Engineer: The target is a YCII-related domain-containing protein, possibly just one domain of it. Its site combines strands, a helix and loops rich in glycine and acidic residues. Our binder is a nanobody.

The target sequence: MKYALLLMGHKQDPSCGAEGGADPEAFFAFDREITEAGIVVSSFALEDPDQGVWVGSDDRGERIVSSGPFAEVQEFVGGTYIIDVADLDEAIEWARRSPGSEPGGHVEIRPVAPY

The starting nanobody: QVQLQESGGGLVQPGGSLRLSCAASGSGFERLSVGWYRQPPGKQREWVATINSGGTPTYADSVKGRFAISRDNAKNTVYLQMNDLKPEDTAVYYCNAGYLTWRSWGQGTQVTVSS

Predicted structure:
């Protein structure tokens, strides 16, 4: 069964502290561990959402292009692992071990459609 | 732990130049995305420029053609060369780094552009 582990970050307010999310060294260690387990189908790290581009529609159905994140959005995708494991319980255990589930972020688990 | 320290701020006349530095401590600098933000007096913090782990820069429209961001991975340092400075560039400049869900801010350096 294939699952996406979406590493979700929370938008940081500097007034609440200078640092948010799990330490990069913890992510380096986790990456080694999950890779050595031989279950990773694909993985990638994403750049900061401020470099992102949004393409949507206005109220009249016309496409609009906007740079950077919307101000009201409090979460961003930091990266993902596509894993192939026996079941959801195994995917949950990997998410628990991930630094991405520590305070300052969370892991969203999405089953990959079998198509 | 990665910690960030800005330097190079100061008082400069309109049309002048400054070079800001953001020195990072800790391991894994080459994997980080590093950027500059600024907070003008009485205004919200705004994005200025980012350089990704591969060395590709991006800029806010207000600074394109005047500012240049670069990185030296051997020195764990990111630079912001600011040319043709204007009074509206007056702000506290903050370094920011990111990796996956992790984010960290420096303490800031004051840039004042005034006659």
């Amino acid at each position: 069964m294939k699952y996406a582990l979406l590493l979700m970050g929370h938008k940081q307010d500097p007034s609440c502290g200078a640092e948010g999310g799990a330490d990069p060294e913890a992510f380096f260690a986790f990456d080694r561990e999950i890779t050595e387990a031989g279950i990773v189908v694909s993985s990638f790290a994403l750049e900061d959402p401020d470099q992102g581009v949004w393409v949507g529609s206005d109220d009249r159905g016309e496409r609009i292009v906007s740079s950077g994140p919307f101000a009201e959005v409090q979460e961003f995708v930091g990266g993902t692992y596509i894993i192939d494991v026996a079941d959801l319980d195994e995917a949950i255990e990997w998410a628990r071990r991930s630094p991405g589930s520590e305070p300052g972020g969370h892991v969203e688990i999405r089953p990959v459609a079998p198509y | 732990q990665v910690q960030l320290q800005e330097s190079g701020g100061g008082l400069v006349q309109p049309g002048g130049s400054l070079r800001l530095s953001c020195a990072a401590s800790g391991s894994g600098f080459e994997r980080l995305s590093v950027g500059w933000y600024r907070q003008p007096p009485g205004k919200q913090r705004e994005w200025v420029a980012t350089i990704n782990s591969g060395g590709t820069p991006t800029y806010a429209d207000s600074v394109k053609g005047r500012f240049a961001i670069s990185r030296d991975n051997a020195k764990n340092t990111v630079y912001l060369q600011m040319n043709d400075l204007k009074p509206e560039d007056t702000a506290v400049y903050y370094c920011n780094a990111g990796y996956l869900t992790w984010r960290s801010w420096g303490q800031g350096t004051q840039v004042t552009v005034s006659s």

Analyst: Every structure and outcome here is computed, and none comes from a binding measurement. Numbering runs sequentially along each chain, with no antibody scheme. Each mutant is built on and compared with the baseline, the best design so far.

Engineer: Take W102Y+R103Q in CDR3. Trp102 hydrogen-bonds to target Glu19 and lies against Gly21, Ala22 and Pro24. Arg103 meets target Gly20 and Phe76 and forms a salt bridge with Asp48.

Analyst: The pair is predicted to be harmful. No reliable pose emerges, so the cause is unclear, although glutamine cannot supply arginine's charge.

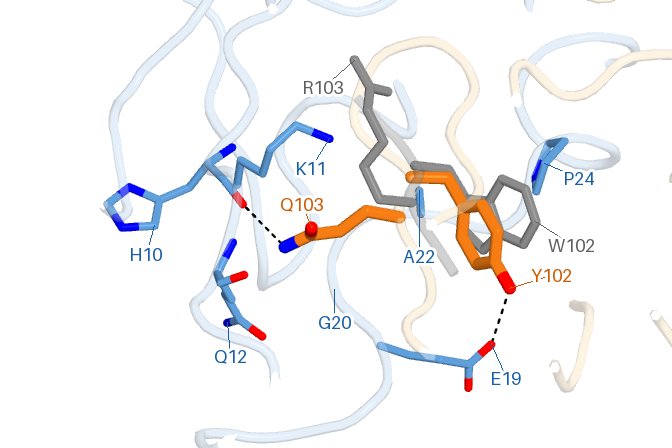
W102Y+R103Q near target Glu19, Gly20 and Pro24, with old side chains gray, new ones orange and target residues blue. Throughout, dashed lines are the polar contacts of just the one model drawn; some don't hold up in repeat predictions, and the text doesn't count them.

Engineer: What about L100Y+T101V+W102Y+R103Q? Leu100 touches target Leu7, Phe27 and Ala45, while Thr101 lies along the target strand from Leu7 to Gly9.

Analyst: The modelled interface deteriorates. The binder's placement is uncertain, and the extra ring and more hydrophobic surface do not rescue the earlier pair.

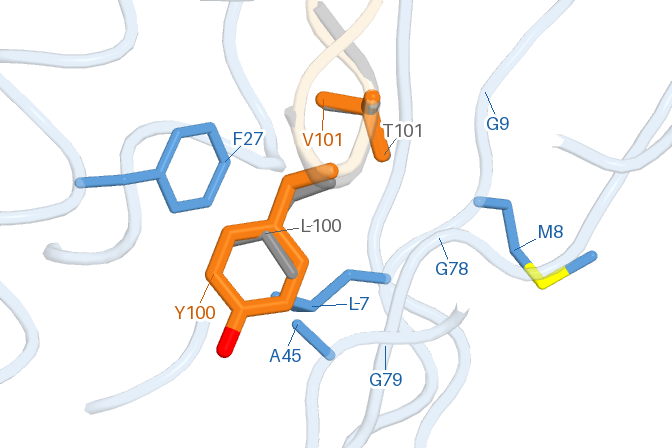
T101V and L100Y with target Leu7, Met8, Phe27 and Ala45.

Engineer: And S33H+S53Y+Y99F+T101I? Ser33 in CDR1 hydrogen-bonds to target Glu47, Ser53 in CDR2 has no consistent partner, and Tyr99 rests on target Pro24, Phe27 and Phe28.

Analyst: This is predicted to be very harmful. Three side chains grow, so crowding is possible, but there is no dependable pose to check.

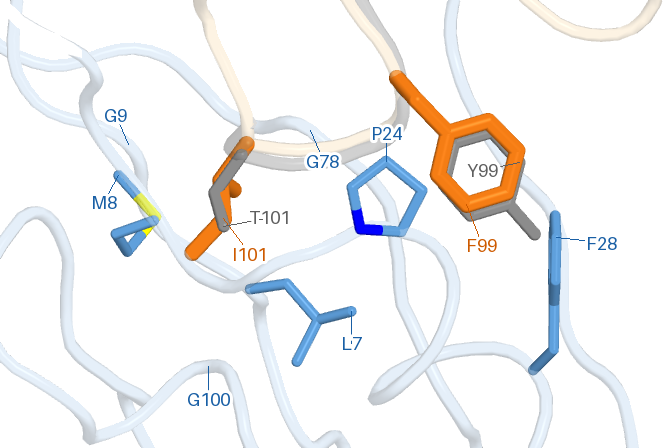
T101I and Y99F with target Leu7, Met8, Pro24 and Phe28.

Engineer: How does L100Y+T101V+W102Y+R103N fare, in the stretch facing the target's Leu7 strand and Gly20 loop?

Analyst: The modelled interface deteriorates. Tyr100 keeps leucine's partners and Val101 adds target Phe27, but Tyr102 loses target Glu19. Asn103 retains only the backbone bond to target Gly20. The added packing may not repay the lost polar contacts.

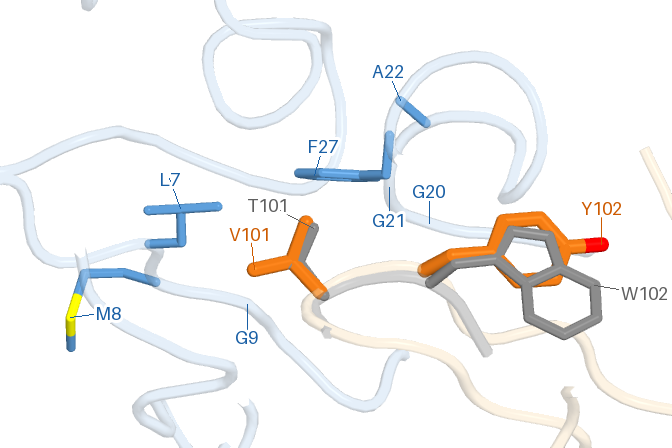
T101V and W102Y with target Leu7, Gly21, Ala22 and Phe27.

Engineer: Consider L32Q+N96G+Y99V+S104Y. Leu32 and Tyr99 both touch target Pro24, Ser104 touches target Glu19, and Asn96 makes no lasting contact.

Analyst: The modelled interface deteriorates sharply, leaving no trustworthy pose. Stripping hydrophobic cover from the target helix could contribute, though no edit is isolated.

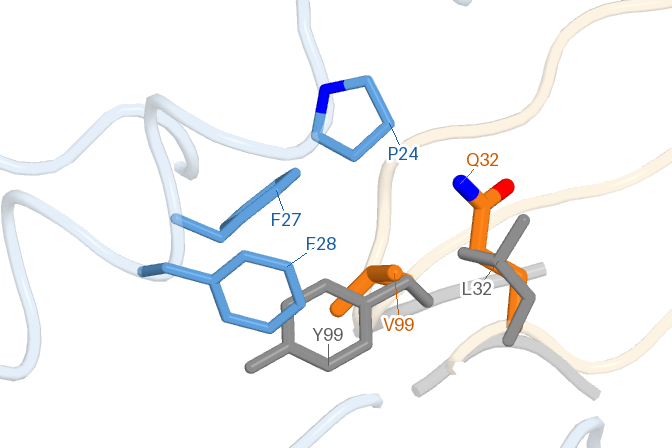
Y99V and L32Q with target Pro24, Phe27 and Phe28.

Engineer: What of N52Y+T101R+W102F+R103Q? Asn52 only grazes target Glu47; the others face the target's Leu7 strand and Gly20 loop.

Analyst: It is predicted to be harmful. Arginine may be too long for position 101, but the geometry is too uncertain to say.

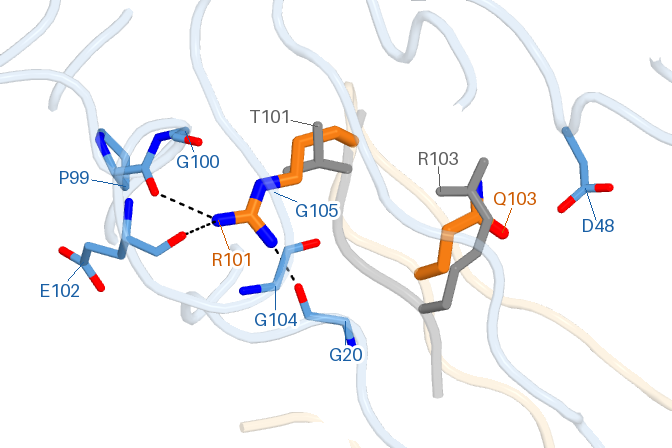
T101R and R103Q with target Gly20, Asp48, Pro99 and Gly100.

Engineer: And R31Y+L100Y+W102Y+R103Q? Alongside familiar CDR3 edits, this replaces Arg31, which leans on target Phe28.

Analyst: Again the modelled interface deteriorates, with no settled contacts to explain why. The starting design remains the baseline.

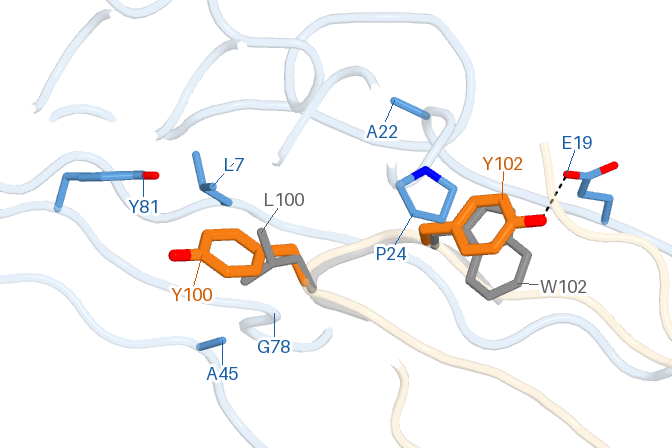
L100Y and W102Y with target Leu7, Glu19, Pro24 and Ala45.

Engineer: What about L100A+T101N+W102T+R103N? The old residues cover target Leu7 and Phe27 and bond to Glu19 and Asp48.

Analyst: The modelled interface improves, and this becomes the baseline. The pose shifts. Ala100 touches only target Phe27, while three side chains hydrogen-bond to the target's backbone: Asn101 to Met8 and Gly100, Thr102 to Ala22, and Asn103 to His10. Binder Gln1 and Val2 also reach the target's Gly20 loop, though bonds to target Glu19, Glu25 and Asp48 go, as does Ser33's bond to Glu47.

Short polar side chains plausibly let CDR3 settle against exposed backbone. The credit belongs to the four edits together.

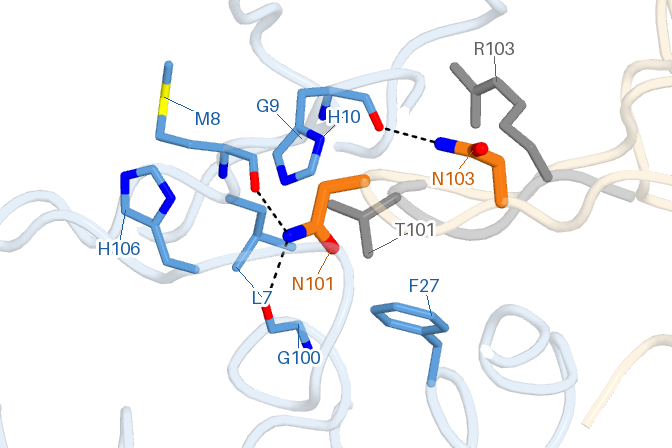
T101N and R103N with target Met8, His10 and Gly100.

Engineer: From there, what does R31T+A100I do? Arg31 now touches target Pro24 and Phe28, and Ala100 touches target Phe27.

Analyst: It is predicted to be very harmful, and the binder has no clear placement. Perhaps the shifted CDR3 lacks room for isoleucine, or threonine covers too little of the helix.

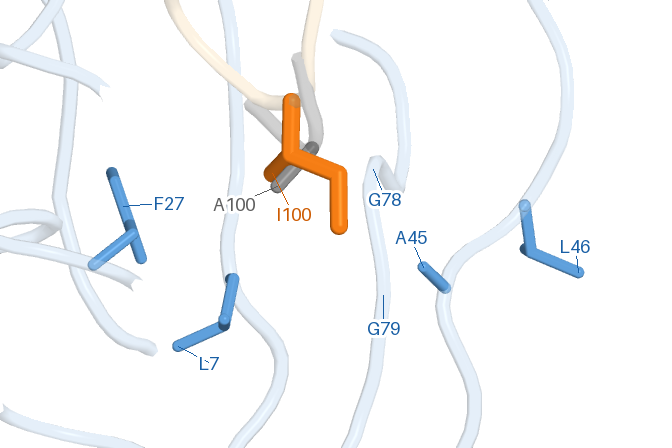
A100I with target Leu7, Phe27 and Ala45.

Engineer: And R31Y+N101V+T102Y+N103Q? It changes that helix contact and the three side chains bonded to target backbone.

Analyst: The modelled interface deteriorates greatly. Tyr31 keeps target Phe28, Val101 packs along the strand, and Tyr102 and Gln103 bond to target Glu19 and Lys11 respectively. However, all three side chains lose their bonds to target backbone, which the new contacts probably cannot replace.

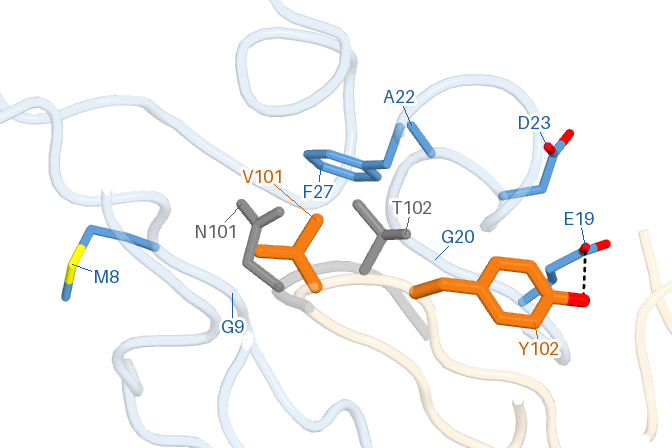
N101V and T102Y with target Met8, Glu19, Ala22 and Phe27.

Engineer: How about R31I+S53K? Arg31 sits on the target helix, and Ser53 now hydrogen-bonds to target Glu47.

Analyst: The pair is predicted to be harmful. Ile31 keeps the helix contacts, but Lys53 finds no stable partner, even with an acid nearby. Binder Thr50 and Asn52 lose bonds to target Asp50 and Gln51, suggesting that a loosened CDR2 outweighs gains elsewhere.

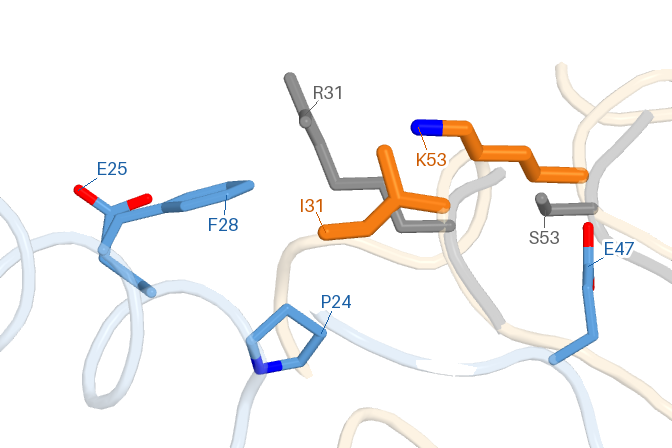
R31I+S53K with target Pro24, Phe28 and Glu47.

Engineer: Take S27Y+N52H+P57N+N101Y. Ser27 bonds to target Asp23, Asn52 to target Gln51, and Asn101 to target Met8 and Gly100. Pro57 has no regular contact.

Analyst: The modelled interface deteriorates severely, with no credible pose. Tyrosine is unlikely to reproduce Asn101's short-range bonds, though the other edits may matter too.

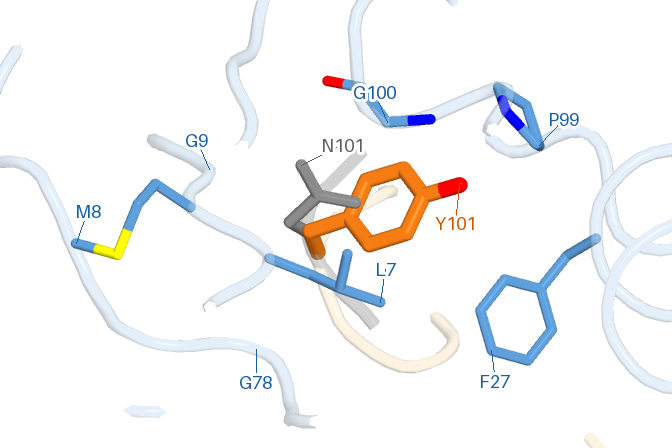
N101Y with target Leu7, Met8, Phe27 and Gly100.

Engineer: What happens with S27A+G28E+T50N+T58I? Ser27 bonds to target Asp23, Gly28 brushes target Pro24, Thr50 bonds to target Asp50, and both threonines touch target Gln51.

Analyst: These are predicted to be very harmful. The pose is unresolved, but removing a hydroxyl and adding an acid near target Asp23 and Glu25 could be unfavorable.

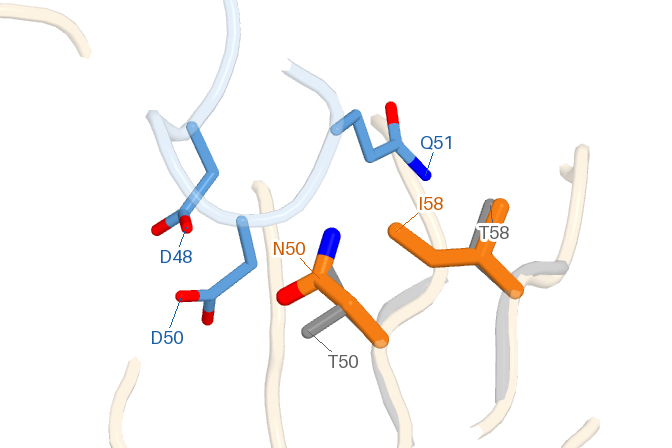
T50N and T58I laid onto the baseline pose, with target Asp48, Asp50 and Gln51.

Engineer: And G28S+N96E? Gly28 is at the edge of target Pro24, and Asn96 now rests against target Lys11.

Analyst: The modelled interface deteriorates. Ser28 reaches target Phe28, but Glu96 lands near target Asp48, where repulsion is likely. Binder Gln1 and Val2 also lose backbone bonds.

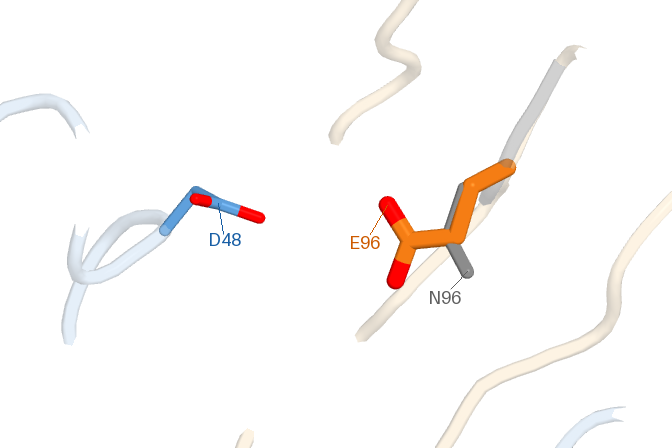
N96E beside target Asp48, with the old binder laid onto the new pose.

Engineer: What about S27K+T56L? Ser27 bonds to target Asp23, and Thr56 uses its backbone to bond to target Gln51.

Analyst: This pair is predicted to be helpful and joins the baseline. Lys27 lies against target Glu25, Leu56 keeps the backbone bond, and Val2 trades its earlier bonds for one to target Ala22. Positive charge may suit this acidic patch, although no salt bridge appears and neither edit is tested alone.

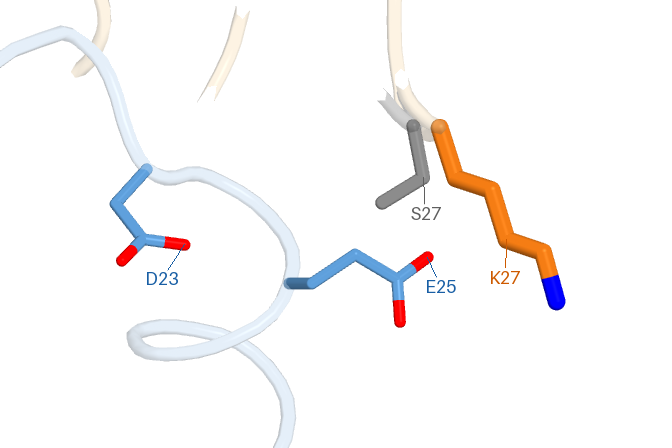
S27K with target Asp23 and Glu25.

Engineer: How does Y99N+N103Y fare? Tyr99 covers target Pro24 and Phe27; Asn103 touches target Lys11 and bonds to the backbone of His10 and Ala22.

Analyst: The modelled interface deteriorates steeply, and no convincing pose remains. The mutant may remove a ring where packing is needed and add one where space is tight.

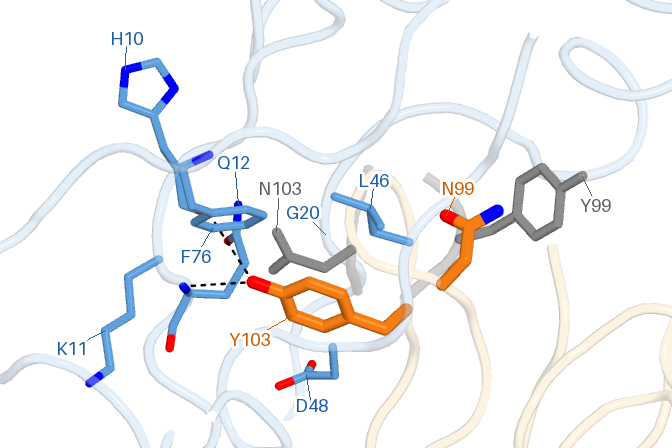
N103Y and Y99N with target His10, Lys11, Asp48 and Phe76.

Engineer: And N52Q+G54P+L56F+A100I? Asn52 and Leu56 bond to target Gln51, Gly54 skims target Glu47, and Ala100 meets target Phe27.

Analyst: The set is predicted to be very harmful, with no reliable placement. Proline could distort the CDR2 turn. Both mutants containing A100I fare badly, which casts suspicion on it without isolating it.

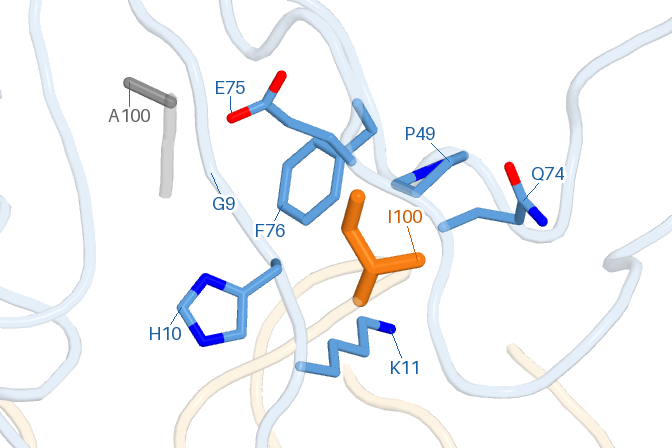
A100I laid onto the baseline pose, with target Gly9, His10, Lys11 and Phe76.

Engineer: What does S33K+N52M do? Ser33 touches target Asp48, while Asn52 contacts target Glu47 and bonds to Gln51.

Analyst: The modelled interface deteriorates greatly. Lys33 bonds to the backbone of target Leu46 and touches Asp48 without a salt bridge. Met52 keeps only target Glu47, and binder Tyr37, Ser53 and Leu56 each lose a hydrogen bond. The longer side chains probably disturb this polar network.

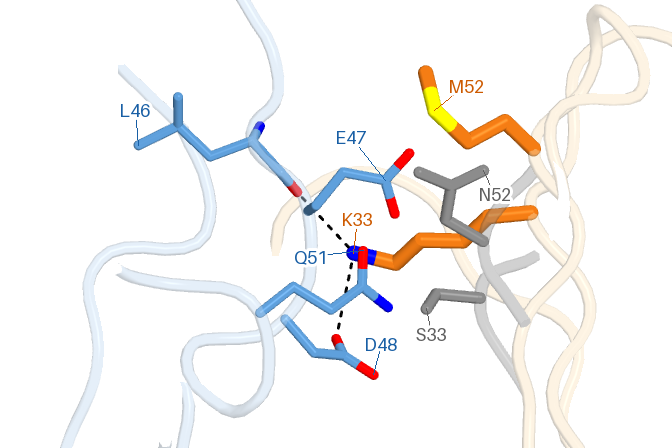
S33K+N52M with target Leu46, Glu47, Asp48 and Gln51.

Engineer: Which design is best overall?

Analyst: The one carrying S27K+T56L+L100A+T101N+W102T+R103N. Its modelled interface improves greatly on the start, though confidence in it is only moderate.

Its sequence: QVQLQESGGGLVQPGGSLRLSCAASGKGFERLSVGWYRQPPGKQREWVATINSGGLPTYADSVKGRFAISRDNAKNTVYLQMNDLKPEDTAVYYCNAGYANTNSWGQGTQVTVSS

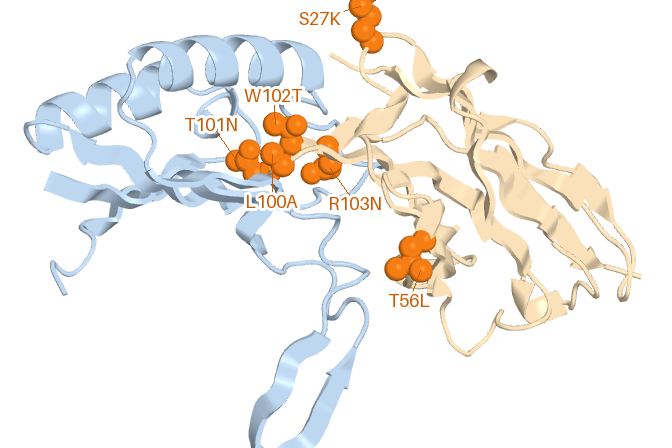
The final complex, with the target pale blue, the binder pale orange and side chains that differ from the start as orange spheres.

Engineer: So what does this target want from a binder?

Analyst: The predictions favor a compact CDR3 that hydrogen-bonds to target backbone through short polar side chains: Asn101, Thr102 and Asn103. Beside them, aromatic Tyr99 and small Ala100 cover target Phe27, while Leu32 and Arg31 pack against target Pro24 and Phe28. Lysine at binder position 27 appears to suit target Glu25.

The target's loop from Glu47 to Gln51 favors small polar partners, namely Ser33, Thr50, Asn52, Ser53 and Thr58. Framework Tyr37 and Trp47 support them at target Asp50, and framework Arg45 and Trp105 hold target Gln12 and Pro14.

The predictions disfavor bulky replacements at binder positions 100 to 103, losing the ring at 99, an acid at 96, and long side chains at 33, 52 or 53, even lysines facing acids. Because the edits come in groups, these preferences are firmer for combinations than for any single residue.